# A minibinder against a Xanthomonadales DUF1566 protein

The target was a DUF1566 domain-containing protein from a Xanthomonadales bacterium.

Target sequence: MTLSIRNLRFAPALALLAASGWVCAQSSEPRFQDYNDGTVKDNQTGLTWAAEDNGNDIDWPKAQQYCQSKGAGWRLPNVNELLRLYNTEPDDTQECVGLLTCKITPKIKVSGLTMWSAEQNTSSEAWYVYFNDGQQYAYSVSSTQGKRALCVK

Starting binder sequence: GEPKVRVVGHILKDKNGNKVYELNVSEANGIAIADIIFKTLEEMKEWLEENFEAIVKKAKLTEEEKEDVEEQIKEVIEELEQ

Here is the predicted structure of the unmutated complex.
Amino acid sequence: MTLSIRNLRFAPALALLAASGWVCAQSSEPRFQDYNDGTVKDNQTGLTWAAEDNGNDIDWPKAQQYCQSKGAGWRLPNVNELLRLYNTEPDDTQECVGLLTCKITPKIKVSGLTMWSAEQNTSSEAWYVYFNDGQQYAYSVSSTQGKRALCVK
Amino acid sequence: GEPKVRVVGHILKDKNGNKVYELNVSEANGIAIADIIFKTLEEMKEWLEENFEAIVKKAKLTEEEKEDVEEQIKEVIEELEQ
């Protein structure tokens, strides 16, 4: 919700645009919409996410297979898609690792801080996103410790 | 033998190719107690010193299990210093 009228002196329209009402209309939908069918829509990106990650340590090849097995169109996200989920709003994050904060909406339930992406750094290393700091890191495709798959379509 | 808590350390690359250090501390059931990325090994050592008792308390470790975790930490640090 925003206030958009700023200067009445000239009112310039500034394009203003007049006013105002339409500013409010664009905020009528929540960004994340839980359909209660195991999916969550991100209305900002148009992407549909699985409502949960895979729940256990998983290496990169198995993470790809896990997402593909969910059905047509399901895949591991690319790095940018994961980075768009990184969320610093304090009321819209979750604790998923001990007392550490996973900075992602609780509507997408995660069990770890690190989500594999579909992108490789080298033939033996793949990128993941770390949801405590919102940065990408590369490590061995065979690593499982702490790694999760969060699927998108 | 499964240890009640596992401590794992890795050297990763950030997006610019710089080395960073990941510490993962997990219970045997797979629940992570900590998964933290540090820019330097010294920062990891400092964190472990400051938070060792929190790990012990969170995982409800006995004295024998506490000693096992201390030995794992020593081994991880030694490996990462190489």

All structures, and the effect of every substitution, were inferred from computed predictions rather than measured.

## The second and third strands and the first loop

Round 1 changed asparagine 24 to threonine in the binder's second strand, and predicted affinity stayed about level. Asn24 had both packed against the target's Gln145 and hydrogen-bonded to it, whereas threonine kept only the packing. That hydrogen bond apparently contributed little, and the starting design remained the parent.

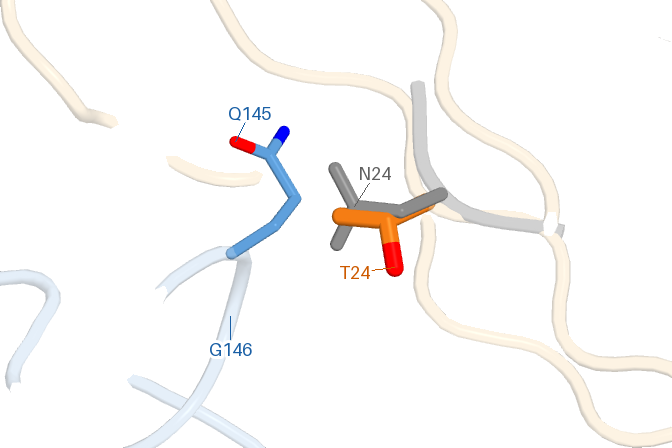
Asparagine 24 to threonine near Gln145 and Gly146, with the old side chain gray, the new one orange and target residues blue. The close-ups each come from a single predicted structure, whose polar contacts are dashed; only those that persist from model to model count as bonds in the text.

Round 2, isoleucine 37 to methionine in the third strand, was predicted to be tolerated, with no real gain. Ile37 had rested on the target's Tyr130 and Tyr137, and the longer, flexible methionine also reached Tyr128. Both hydrophobic side chains seemed to suit this aromatic patch, and the parent was kept.

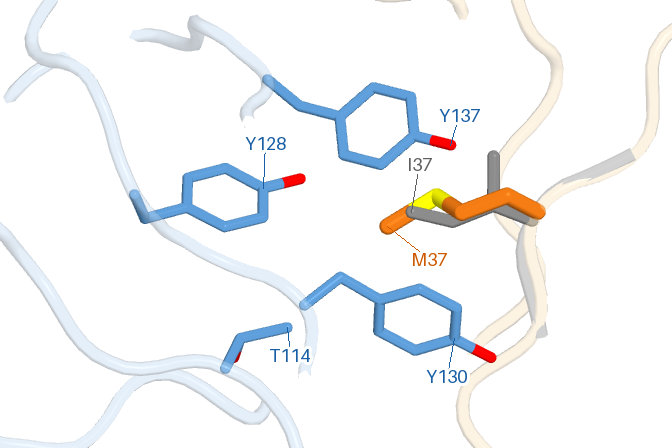
Isoleucine 37 to methionine, with the target's Thr114, Tyr128, Tyr130 and Tyr137.

In round 3, aspartate 14 to arginine in the first loop ranked worse. Arginine preserved the packing on the target's Tyr137 and added a hydrogen bond to Gln135. Elsewhere, binder Asp35 gained a hydrogen bond to the target's Thr114, but binder Ala32 lost its backbone bond to Gly98. The charge reversal may have shifted how the binder sat.

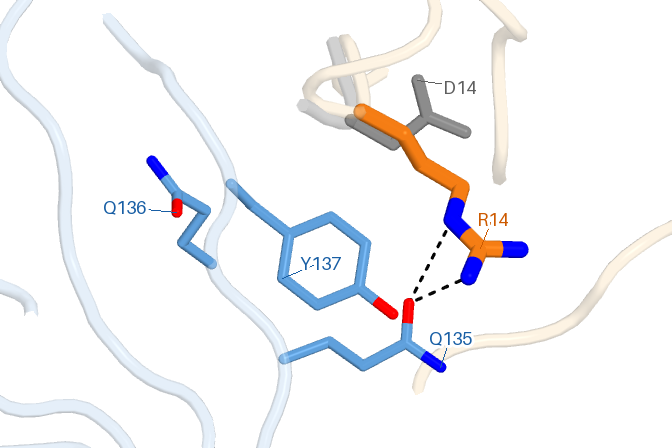
Aspartate 14 to arginine beside the target's Gln135, Gln136 and Tyr137.

Round 4 took isoleucine 37 to tryptophan, and predicted binding was much weaker. The large ring touched the target's Thr114 and all three tyrosines, hydrogen-bonding to Tyr128. However, binder Glu22 lost its salt bridge to Lys147, and binder Ala32 came off Val97. Making room for the ring probably disturbed the rest of the interface.

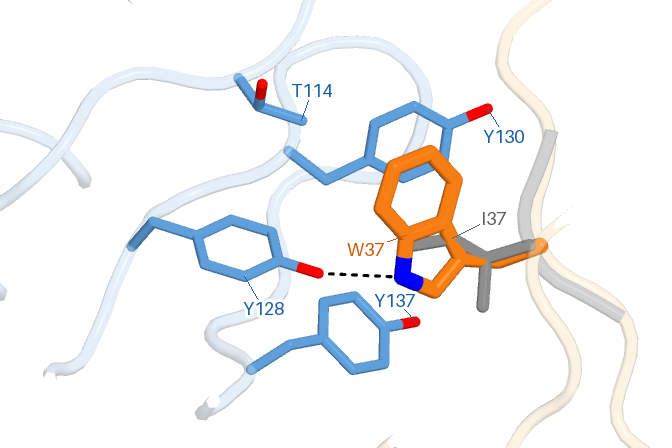
Isoleucine 37 to tryptophan among the target's Thr114, Tyr128, Tyr130 and Tyr137.

## Around the target's tyrosines

Round 5 combined lysine 13 to serine, in the first loop, with isoleucine 37 to leucine, and came out behind in the prediction. Serine kept the backbone hydrogen bond to the target's Ala138, and leucine still lay on Tyr130 and Tyr137. These unchanged contacts did not explain the decline.

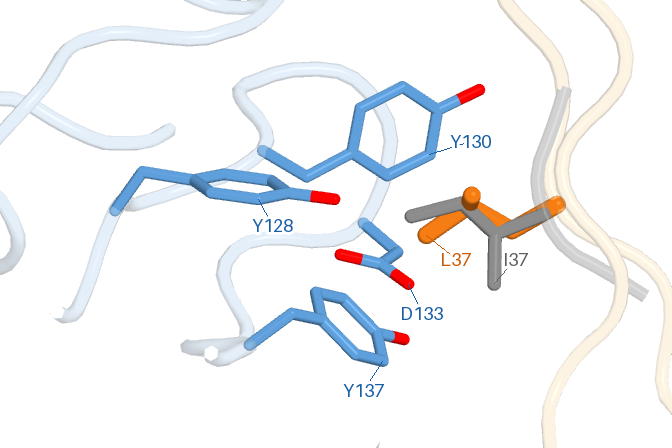
Isoleucine 37 to leucine, with the target's Tyr128, Tyr130, Asp133 and Tyr137.

With leucine 12 to tyrosine in round 6, predicted affinity fell sharply. Leu12, in the first loop, had packed on the target's Tyr137 and Tyr139. Tyrosine kept Tyr139 but traded Tyr137 for Tyr128 and a hydrogen bond to Lys147. The bulkier ring may have fitted poorly despite its new partners.

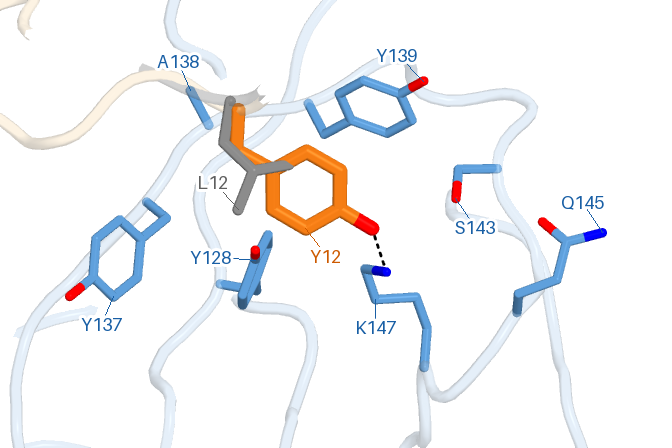
Leucine 12 to tyrosine, with target residues including Tyr128, Tyr137, Tyr139 and Lys147.

Round 7 made isoleucine 37 to leucine alone, which was predicted to be damaging. Leucine met the same two target tyrosines as isoleucine, but binder Leu12 lost touch with Tyr137. Since the two are isomers, the position of the branch probably mattered. This substitution could have accounted for round 5 without the serine.

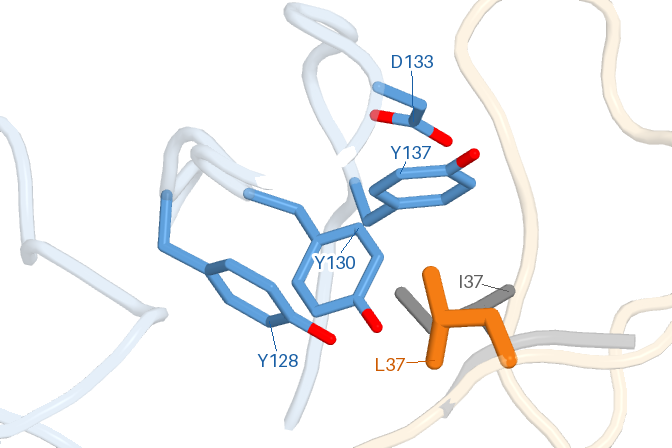
Isoleucine 37 to leucine near the target's Tyr128, Tyr130, Asp133 and Tyr137.

## The third strand and nearby loops

Round 8, isoleucine 36 to valine in the third strand, was predicted to be advantageous. Valine still packed on the target's Leu100, and binder Ile33 gained a backbone hydrogen bond to Gly98. Removing one carbon while keeping the strand-favoring β-branch may have let the backbones settle together. This design became the parent.

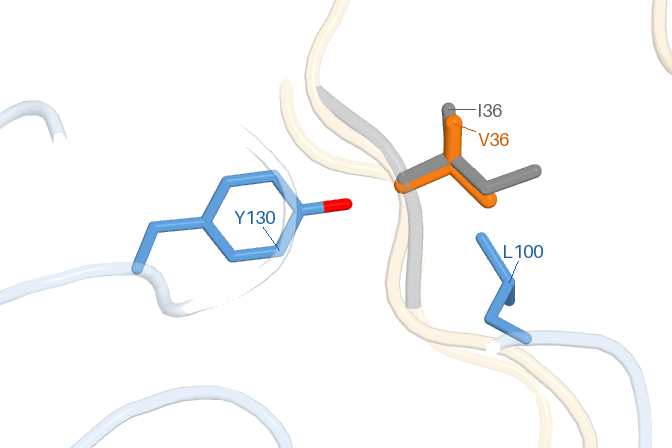
Isoleucine 36 to valine, with the target's Leu100 and Tyr130.

Round 9 paired isoleucine 11 to glutamate with isoleucine 37 to tyrosine and ranked far worse than the new parent. Loop position 11 only grazed the target's Tyr139, before and after. Binder Tyr37 added packing and a hydrogen bond with Tyr128, but the Ile33 bond to the target's Gly98 disappeared. The resemblance to round 4 suggested that a ring at 37 was again too bulky, although the glutamate could have contributed.

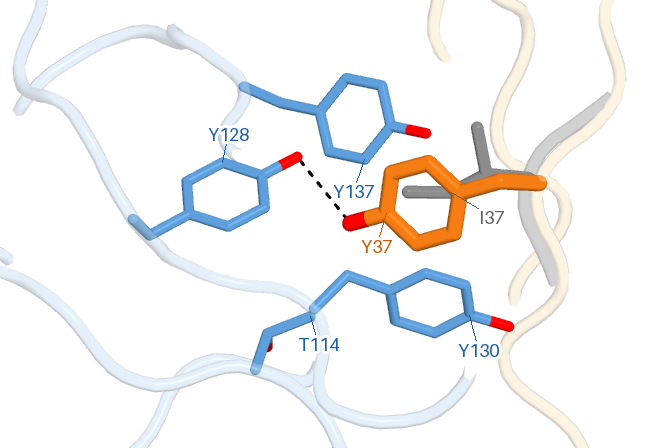
Isoleucine 37 to tyrosine, with the target's Thr114, Tyr128, Tyr130 and Tyr137.

Lysine 13 to tyrosine and isoleucine 37 to leucine followed in round 10, and predicted affinity dropped steeply. Leucine retained the usual contacts at 37. Binder Tyr13, however, lost the backbone hydrogen bond to the target's Ala138 and merely brushed that residue and Tyr137. Losing this anchor may have compounded the cost of leucine.

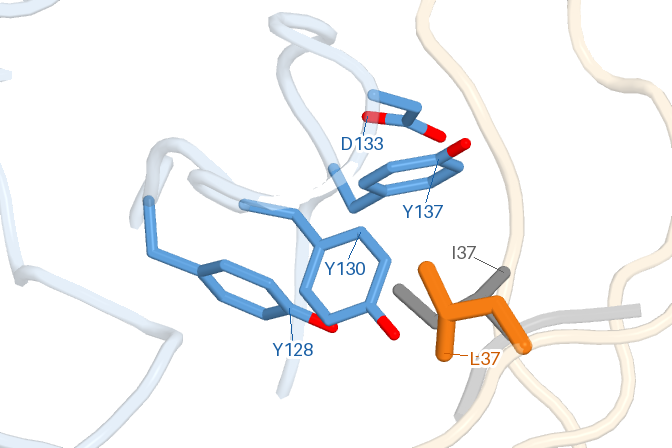
Isoleucine 37 to leucine alongside the target's Tyr128, Tyr130, Asp133 and Tyr137.

In round 11, alanine 32 to isoleucine with valine 36 to phenylalanine left predicted binding about the same. Loop residue Ile32 kept the target's Val97 and reached Gly146, while Phe36 stayed on Leu100. Binder positions 32 and 33 both lost their backbone bonds to Gly98. New hydrogen bonds, from binder Arg6 and Asn24 to Gln145 and from Asp35 to Thr114, may have compensated. The parent stayed.

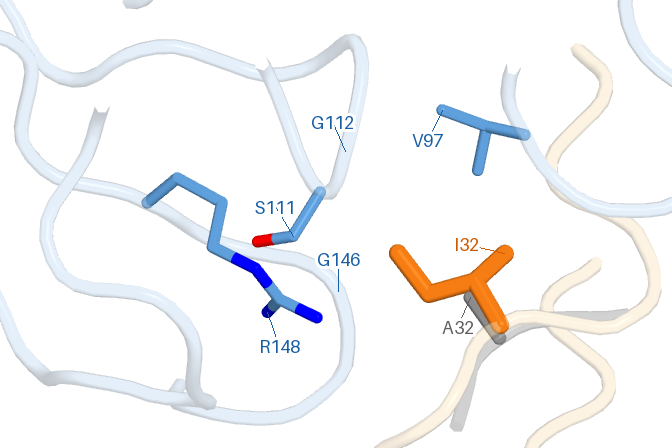
Alanine 32 to isoleucine, with the target's Val97, Ser111, Gly112, Gly146 and Arg148.

Round 12 changed aspartate 35 to glutamate and valine 36 to leucine, both in the third strand, and predicted binding was weaker. Glu35 kept its backbone bond to the target's Tyr130 and also packed on Leu113, hydrogen-bonding to that residue's backbone. Leu36 still met the target's Leu100, but binder Ile33 lost its bond to Gly98. Neither substitution could be blamed individually.

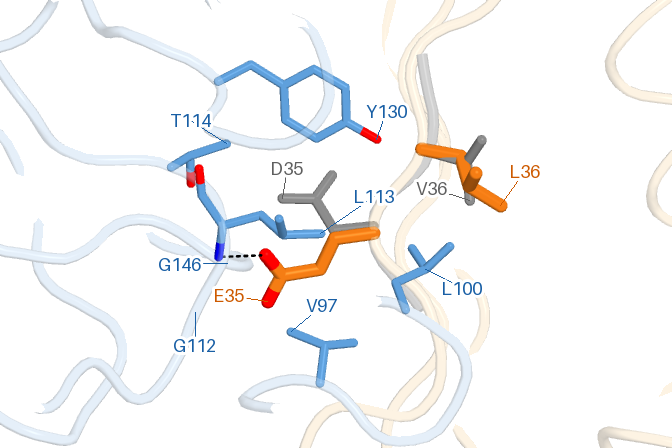
Aspartate 35 to glutamate and valine 36 to leucine, with target residues including Leu100, Leu113 and Tyr130.

## The helix and the loops

Alanine 54 to valine, in the binder's first helix, ranked worse in round 13. Both side chains packed on the target's Leu99, but with valine the bond from binder Ile33 to Gly98 was lost. Valine is larger and less suited to helices, and may have nudged this target loop away.

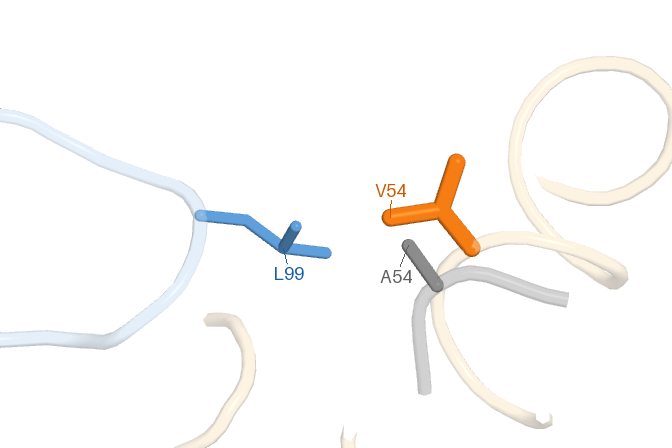
Alanine 54 to valine against the target's Leu99.

Round 14 brought glycine 30 to phenylalanine and alanine 34 to glycine, and came out far behind in the prediction. Loop position 30 exchanged a glancing contact with the target's Arg148 for packing on Asp57, while strand position 34 lost its faint contact with Leu100. Binder Ile33, Ala54 and Lys58 all lost contacts with the target's Gly98 or Leu99. Removing a glycine from a loop and placing one in a strand could each have upset the local backbone.

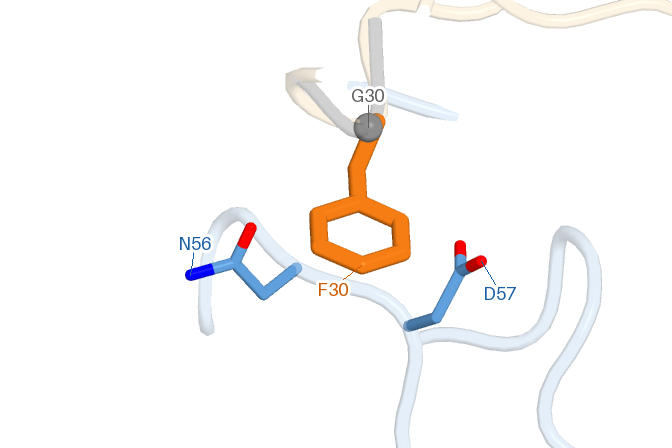
Glycine 30 to phenylalanine near the target's Asn56 and Asp57.

In round 15, leucine 12 to proline and lysine 60 to glutamate raised predicted affinity greatly. Pro12 kept the target's Tyr139 but gave up Tyr137. Binder Glu22 exchanged its salt bridge to Lys147 for packing and a hydrogen bond with Tyr128. Loop position 60 made no lasting target contact in either form. The compact, rigid proline may have steadied its loop, but the charge reversal at 60 could also have helped. Both were carried into the new parent.

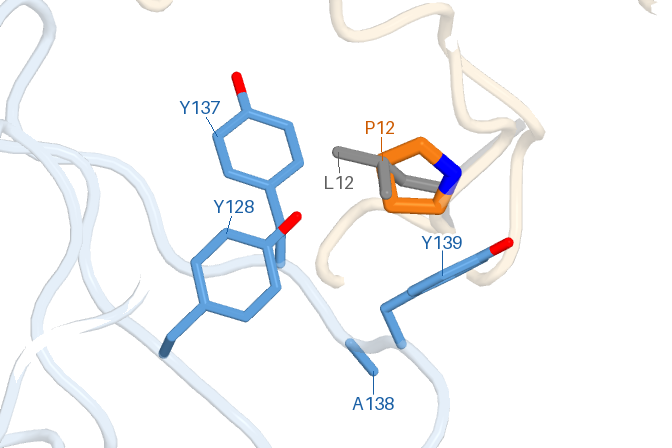
Leucine 12 to proline, with the target's Tyr128, Tyr137, Ala138 and Tyr139.

Round 16, glutamate 22 to serine with alanine 32 to asparagine, was predicted to be neutral. Serine, in the second strand, gave up both interactions with the target's Tyr128, while Asn32 preserved the Val97 packing and the Gly98 backbone bond. Binder Gly30 gained a backbone hydrogen bond to Arg148. The Glu22 contacts thus appeared replaceable, and the parent was retained.

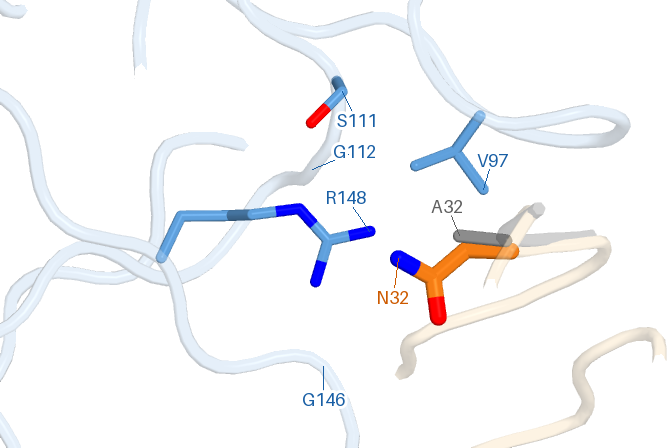
Alanine 32 to asparagine near the target's Val97, Ser111, Gly112, Gly146 and Arg148.

## What the target wanted from a binder

The best design came from round 15 and carried leucine 12 to proline, isoleucine 36 to valine and lysine 60 to glutamate. It ranked far better than the start, with a confidently predicted interface.

Final binder sequence: GEPKVRVVGHIPKDKNGNKVYELNVSEANGIAIADVIFKTLEEMKEWLEENFEAIVKKAELTEEEKEDVEEQIKEVIEELEQ

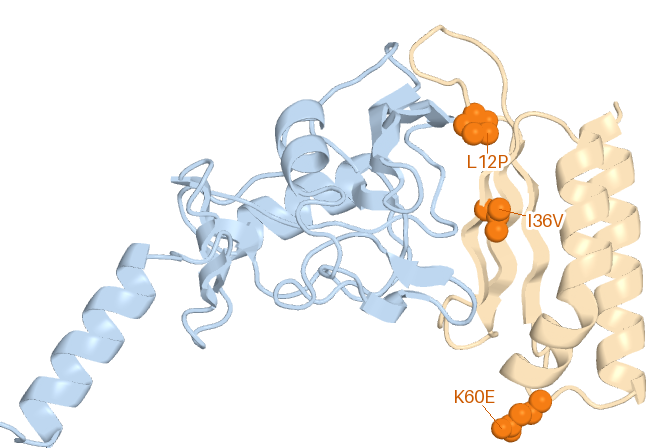
The final complex, with the target pale blue, the binder pale orange and the substituted side chains as orange spheres.

The predictions favored a binder that covered the target's tyrosines with modest side chains. His10 and Pro12 met Tyr139, while Asp14, Val20 and Ile37 met Tyr137, with Ile37 also on Tyr130. Position 37 suited isoleucine or methionine, and proline at 12 did well in combination with glutamate at 60.

Backbone hydrogen bonds anchored binder Lys13 to the target's Ala138, Asp35 and Ile37 to Tyr130, and Ala32 and Ile33 to the loop at Gly98 and Leu99. Nearby, the predictions favored valine at 36 against Leu100 and alanine at 54 against Leu99. Lys13 also formed a salt bridge with the target's Glu125, whereas binder positions 22, 24 and 32 seemed more forgiving.

The predictions argued against tyrosine at 12, arginine at 14, leucine or tryptophan at 37 and valine at 54. Tyrosine at 13 or 37, and phenylalanine at 30 with glycine at 34, were suspect but appeared only in pairs. Extra contacts from a larger side chain repeatedly failed to raise predicted affinity, especially when the backbone bonds to Gly98 were disturbed.